Side-chain swaps in a nanobody against a DUF2922 protein

A surface that mixes acidic and greasy side chains poses a chemical problem: how can a binder cover it without leaving charges stripped of water and unpaired? Here that surface spans a helix, strands and loops of a DUF2922 domain-containing protein from Bacillaceae, and the binder is a 118-residue nanobody.

Target sequence: MTKKLELTFGTADGSVSTISVDDPKEPIDIAEVITVMEEMIASEAVQSTKGKLTNVKGARLVERTVTDYEIV

Starting nanobody: EVQLVESGGRLVRTGGSLRLSCAASGSIDSISVVGWFRQAPGKEREVVALIWLHHPFTWHADFVKGRFTISRDNAKNTVYLQMNSLKPEDTAVYYCAAIIRYTNRRYWGQGTQVTVSS

Every structure here is a computer model, and every effect on binding is predicted from those models rather than measured. Numbering is sequential along each chain, and swaps are always in the nanobody, whose binding loops are CDR1, CDR2 and CDR3. Each mutant is made from and compared with the current lead, which changes only when a mutant outranks it.

1. The starting design has no reliable placement on the target, so its contacts are unknown. Does a mutant with H55K in CDR2 and N104F in CDR3 bind more tightly or more loosely?

Result: More loosely, by prediction. Adding a positive charge and an aromatic ring leaves the placement uncertain, with no contacts to explain the decline.

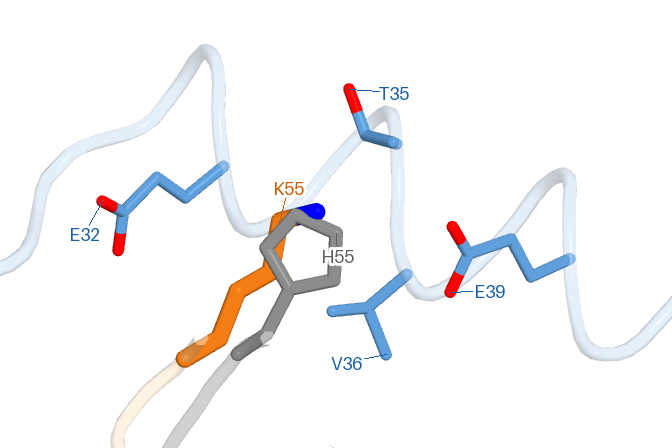
H55K near target E32, T35, V36 and E39, with the old side chain gray, the new one orange and target residues blue. Only one of the repeated predictions is pictured each time, with dashes for its possible hydrogen bonds; the description keeps to bonds found in a majority of the models.

2. What happens to binding with S32M, which puts a longer, greasier side chain in CDR1, and I99L, which moves a side-chain branch in CDR3?

Result: Predicted binding gets weaker. The nanobody still finds no definite seat, so the cause is unclear.

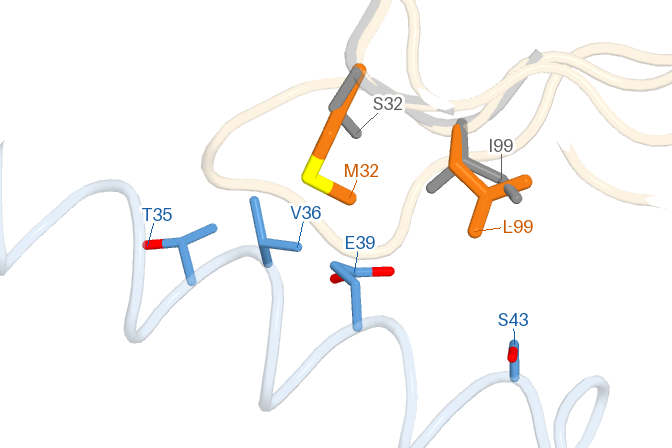
I99L and S32M near target T35, V36, E39 and S43, with the old binder laid onto the new pose.

3. D29S removes a negative charge from CDR1, and R105E reverses a positive one in CDR3. Would this pair mature affinity?

Result: No, predicted affinity stays about flat. The placement remains unresolved, and the starting design is kept.

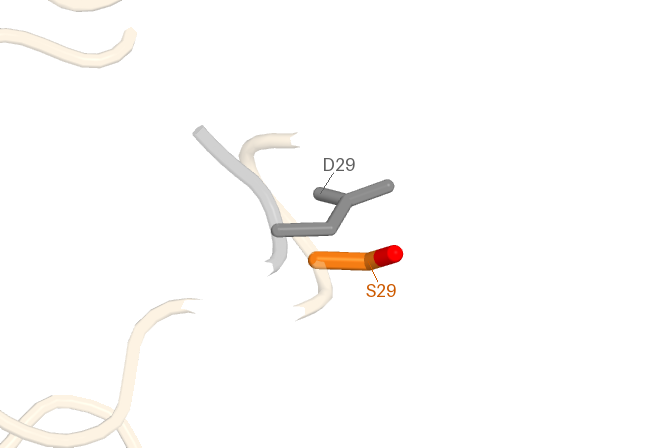
D29S, with no target residue close enough to be drawn.

4. S32R adds charge to CDR1, F57Y adds a hydroxyl to CDR2, and T103S and N104G trim CDR3. After these swaps, how well does the nanobody bind?

Result: It is expected to bind less well. Without a trustworthy model of the complex, no single swap can be blamed.

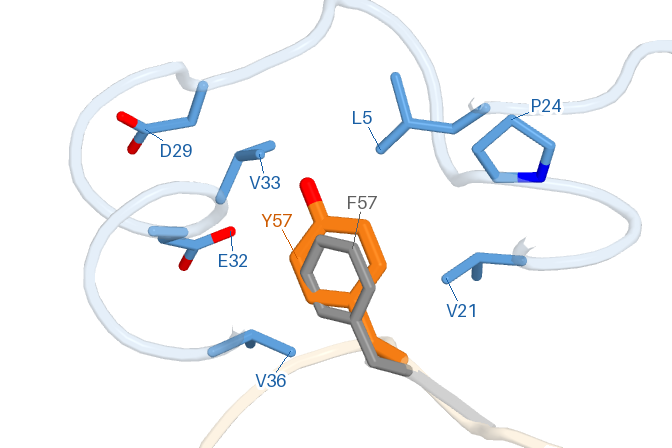
F57Y among target L5, V21, P24, E32, V33 and V36.

5. L50F, H55D and T58I give CDR2 more hydrophobic bulk and an acid, while I99L reshapes a CDR3 side chain. Is binding tighter or looser than in the current lead?

Result: Looser, as modelled. The position on the target is again too uncertain to suggest why.

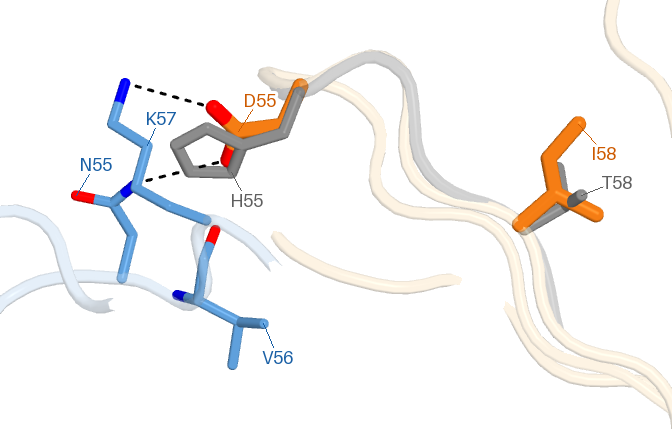
H55D and T58I near target N55, V56 and K57, with the old binder laid onto the new pose.

6. In CDR2, W52Y exchanges one aromatic side chain for another, and P56Q replaces a rigid proline. Neither old residue has known contacts. What happens to binding?

Result: It is predicted to improve, and this mutant becomes the current lead. A definite pose emerges, with Y52 lying against target E39 and M40 and hydrogen-bonding to S43. Q56 makes no consistent contact, though losing proline may let the loop settle differently. Either swap could be responsible.

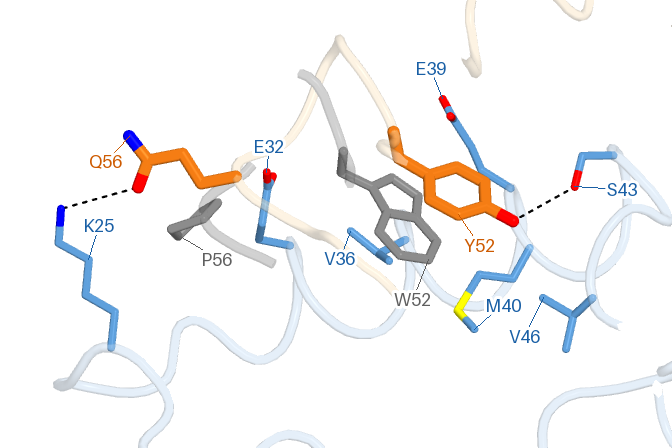
W52Y and P56Q with target K25, E32, V36, E39, M40, S43 and V46.

7. Binder Y52 meets target E39, M40 and S43. H55 lies along target E32, T35 and V36, hydrogen-bonding to E32 and E39. T58 has no regular partner, and N104 touches target S43 and hydrogen-bonds to the A42 backbone. Would Y52W, H55K, T58N and N104F together mature affinity?

Result: Yes, predicted affinity rises, and all four are carried forward. W52 covers target V36 and M40 and hydrogen-bonds to E39. K55 keeps the histidine's neighbors and forms a salt bridge with target E39, F104 rests on target E39, A42 and S43, and N58 grazes target V21. Elsewhere, W59 gains target M40 and I99 gains target S43, while binder V47, L50 and F57 lose target Q47, V46 and L7, respectively. Charge pairing flanked by aromatic rings plausibly suits this helix. Yet H55K and N104F fared worse in mutant 1, which differs only at 56 and 58, so their value seems to depend on the surrounding loop.

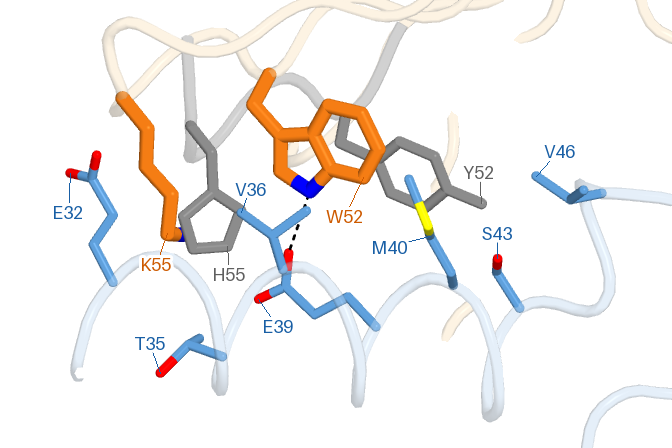
H55K and Y52W with target E32, T35, V36, E39, M40, S43 and V46.

8. Binder V33 grazes target E39, and K55 pairs with that acid. F57 rests on target V21 and V36, and F104 on target E39, A42 and S43. After V33K, K55Q, F57I and F104M, how well does the nanobody bind?

Result: Far less well, by prediction, and the pose shifts. K33 takes over the salt bridge, Q55 touches target E32 and V36, I57 meets target V21, V33 and V36, and M104 has no lasting contact. Despite some gains elsewhere, L50, W59 and K65 lose their holds on target A45, M40 and S20, respectively. A relocated salt bridge apparently cannot offset the other changes.

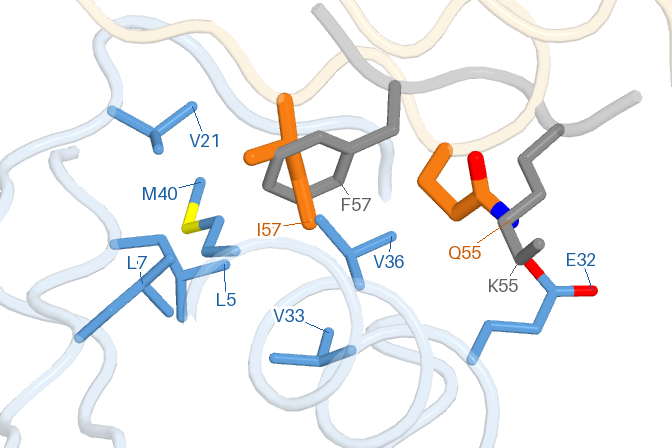
F57I and K55Q with target L5, L7, V21, E32, V33, V36 and M40.

9. Binder L50 touches target A45, and W59 spans target I19, M40 and V46. Does the mutant with L50M and W59I bind more tightly or more loosely?

Result: Far more loosely, as computed, with no dependable placement. Isoleucine is probably too small to cover the tryptophan's hydrophobic patch, although L50M may contribute.

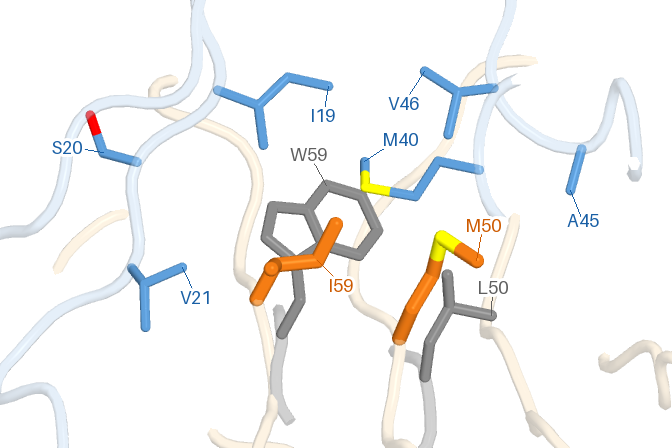
W59I and L50M with target I19, S20, V21, M40, A45 and V46.

10. Binder F57 sits against target V21 and V36, and F104 against target E39, A42 and S43. What happens to binding with F57M and F104T?

Result: Modelled binding weakens. M57 keeps both valines, T104 touches target S43 and E44, and binder Y102 moves against target E38, E39 and A42. However, the K55 salt bridge disappears, as do the contacts of W59 with target M40 and I99 with target S43. One or both rings may help hold these other residues in place.

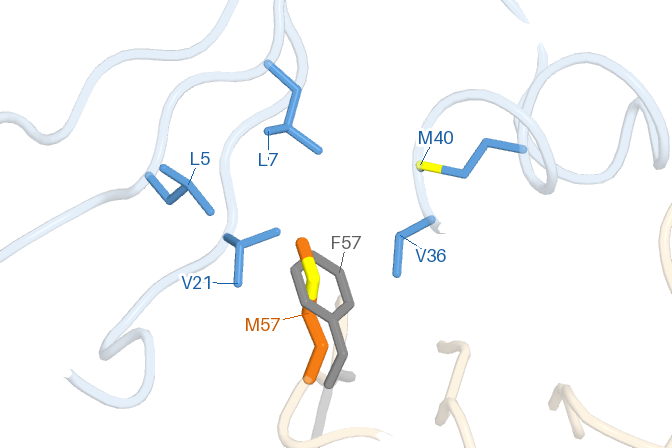
F57M with target L5, L7, V21, V36 and M40.

11. Binder F57 contacts target V21 and V36, while N58 only brushes V21. Would F57I with N58I count as affinity-maturing?

Result: No, predicted affinity erodes sharply, and the pose becomes uncertain. Adjacent isoleucines, both branched near the backbone, may strain the loop or substitute poorly for the flat ring.

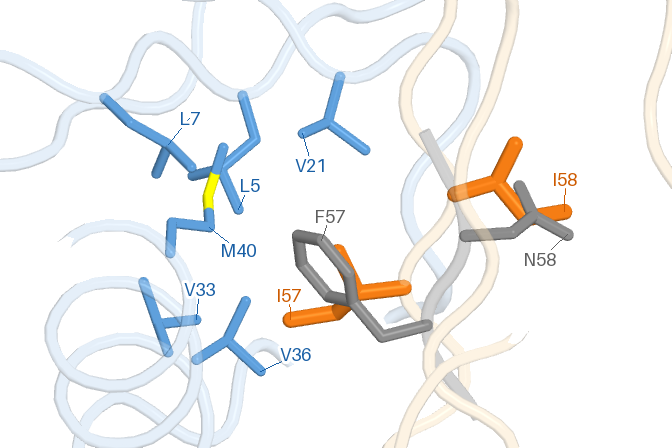
F57I and N58I with target L5, L7, V21, V33, V36 and M40.

12. Binder N58 skims target V21, and W59 covers target I19, M40 and V46. After N58M and W59H, how well does the nanobody bind?

Result: It is expected to bind far less well, and it has no clear seat. Histidine is aromatic but smaller and more polar than tryptophan, so it likely suits the greasy patch poorly. The effect of N58M cannot be separated out.

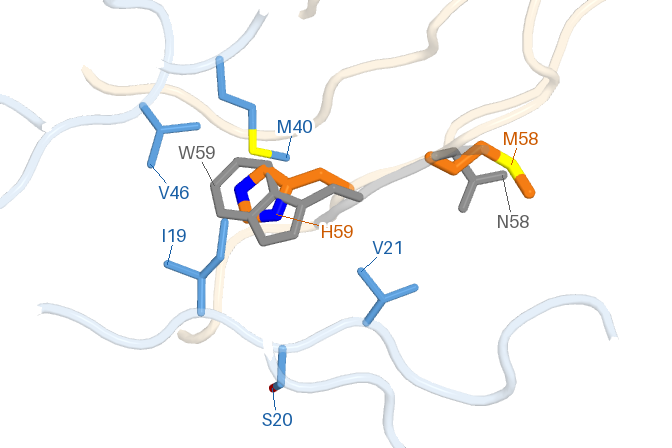
W59H and N58M near target I19, S20, V21, M40 and V46, with the mutant laid onto the earlier design's pose.

13. Binder K55 runs past target E32, T35 and V36 to pair with E39, while F104 covers target E39, A42 and S43. Do K55H and F104G tighten or loosen binding?

Result: They loosen it greatly in the prediction, leaving no reliable pose. Histidine is mostly uncharged and glycine has no side chain, so the pair probably gives up both charge pairing and packing around target E39.

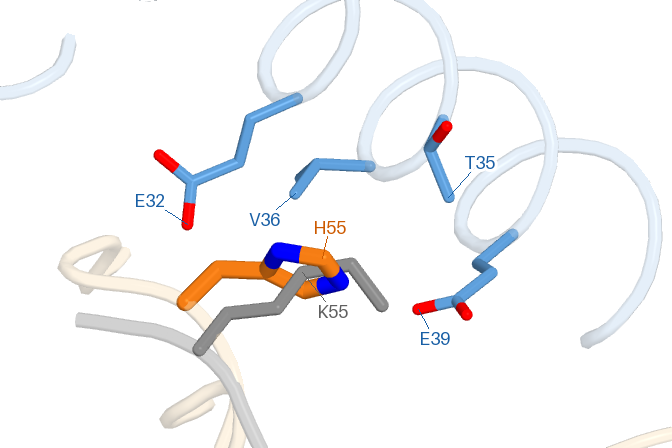
K55H with target E32, T35, V36 and E39.

14. Binder V33 just reaches target E39, and R106 in CDR3 hydrogen-bonds to the backbone of target S43 and E44. What happens to binding with V33I and R106F?

Result: Predicted binding improves, and both swaps join the current lead. I33 still only grazes target E39, while F106 settles against target A45. Covering a small nonpolar side chain may be worth more than hydrogen bonds that compete with water. The contacts point toward R106F, but neither swap is tested alone.

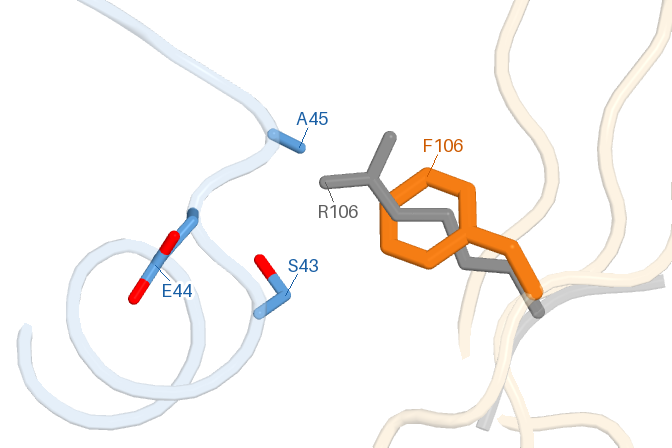
R106F with target S43, E44 and A45.

15. Binder S32 has a glancing contact with target E39, and F57 lies on target V21 and V36. Would S32I with F57P mature affinity?

Result: No, computed affinity falls steeply, and the placement is no longer clear. Proline removes the aromatic face and restricts the backbone, which may distort CDR2. S32I could also play a part.

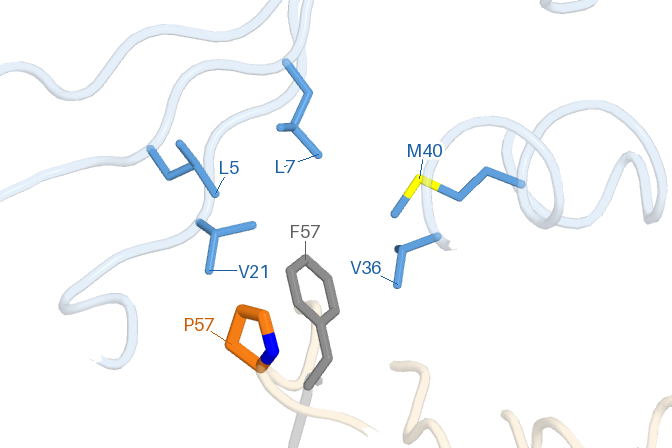
F57P near target L5, L7, V21, V36 and M40, with the mutant laid onto the earlier design's pose.

16. Binder W59 bridges target I19, M40 and V46, and F104 lies over target E39, A42 and S43. After W59V and F104M, how well does the nanobody bind?

Result: Far less well, as predicted. M104 keeps the ring's partners, but V59 reaches only target M40. Binder F37, F57 and F106 pick up target A45, V33 and S43, respectively, while K55 loses target T35. Reduced coverage at 59 is the likelier cause, in keeping with mutants 9 and 12.

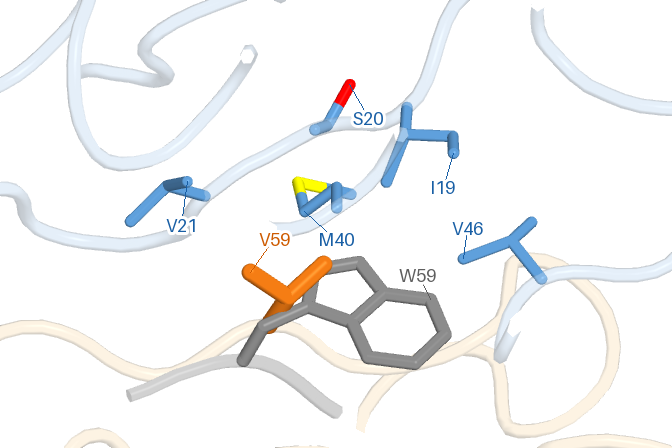
W59V with target I19, S20, V21, M40 and V46.

The best design overall is mutant 14, which carries V33I, H55K, P56Q, T58N, N104F and R106F, with the original W52 restored. It is predicted to bind far better than the start, and its interface is modelled with moderate confidence.

Final nanobody: EVQLVESGGRLVRTGGSLRLSCAASGSIDSISIVGWFRQAPGKEREVVALIWLHKQFNWHADFVKGRFTISRDNAKNTVYLQMNSLKPEDTAVYYCAAIIRYTFRFYWGQGTQVTVSS

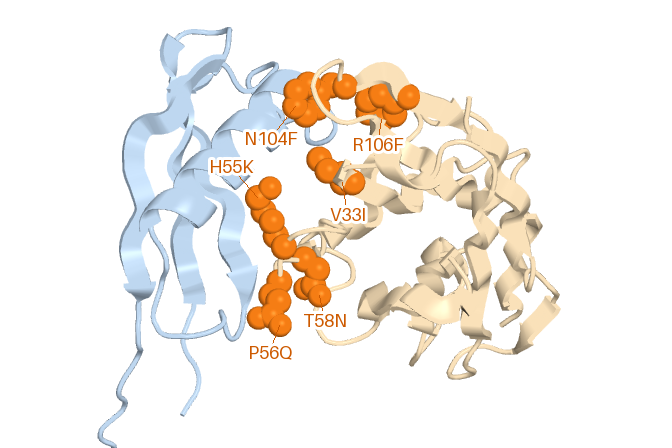
The whole final complex, with the target pale blue, the binder pale orange and side chains that differ from the start as orange spheres.

The predictions favor a broad aromatic surface with a positive charge beside it. CDR2 carries most of the interface: tryptophan at 59 over target I19, M40 and V46, phenylalanine at 57 over target V21 and V36, tryptophan at 52 against target V36, E39 and M40, and lysine at 55 paired with target E39. In CDR3, they favor phenylalanines at 104 and 106, covering the end of the target helix and A45. Aliphatic L50 and I99 add packing against target A45 and S43, while polar Q56 and framework K65 hydrogen-bond to target K25 and the S20 backbone, respectively.

Because the swaps always come in groups, each preference is an inference. Once the pose is established, the predictions argue against shrinking W59, replacing the rings at 57 or 104, or removing the charge at 55.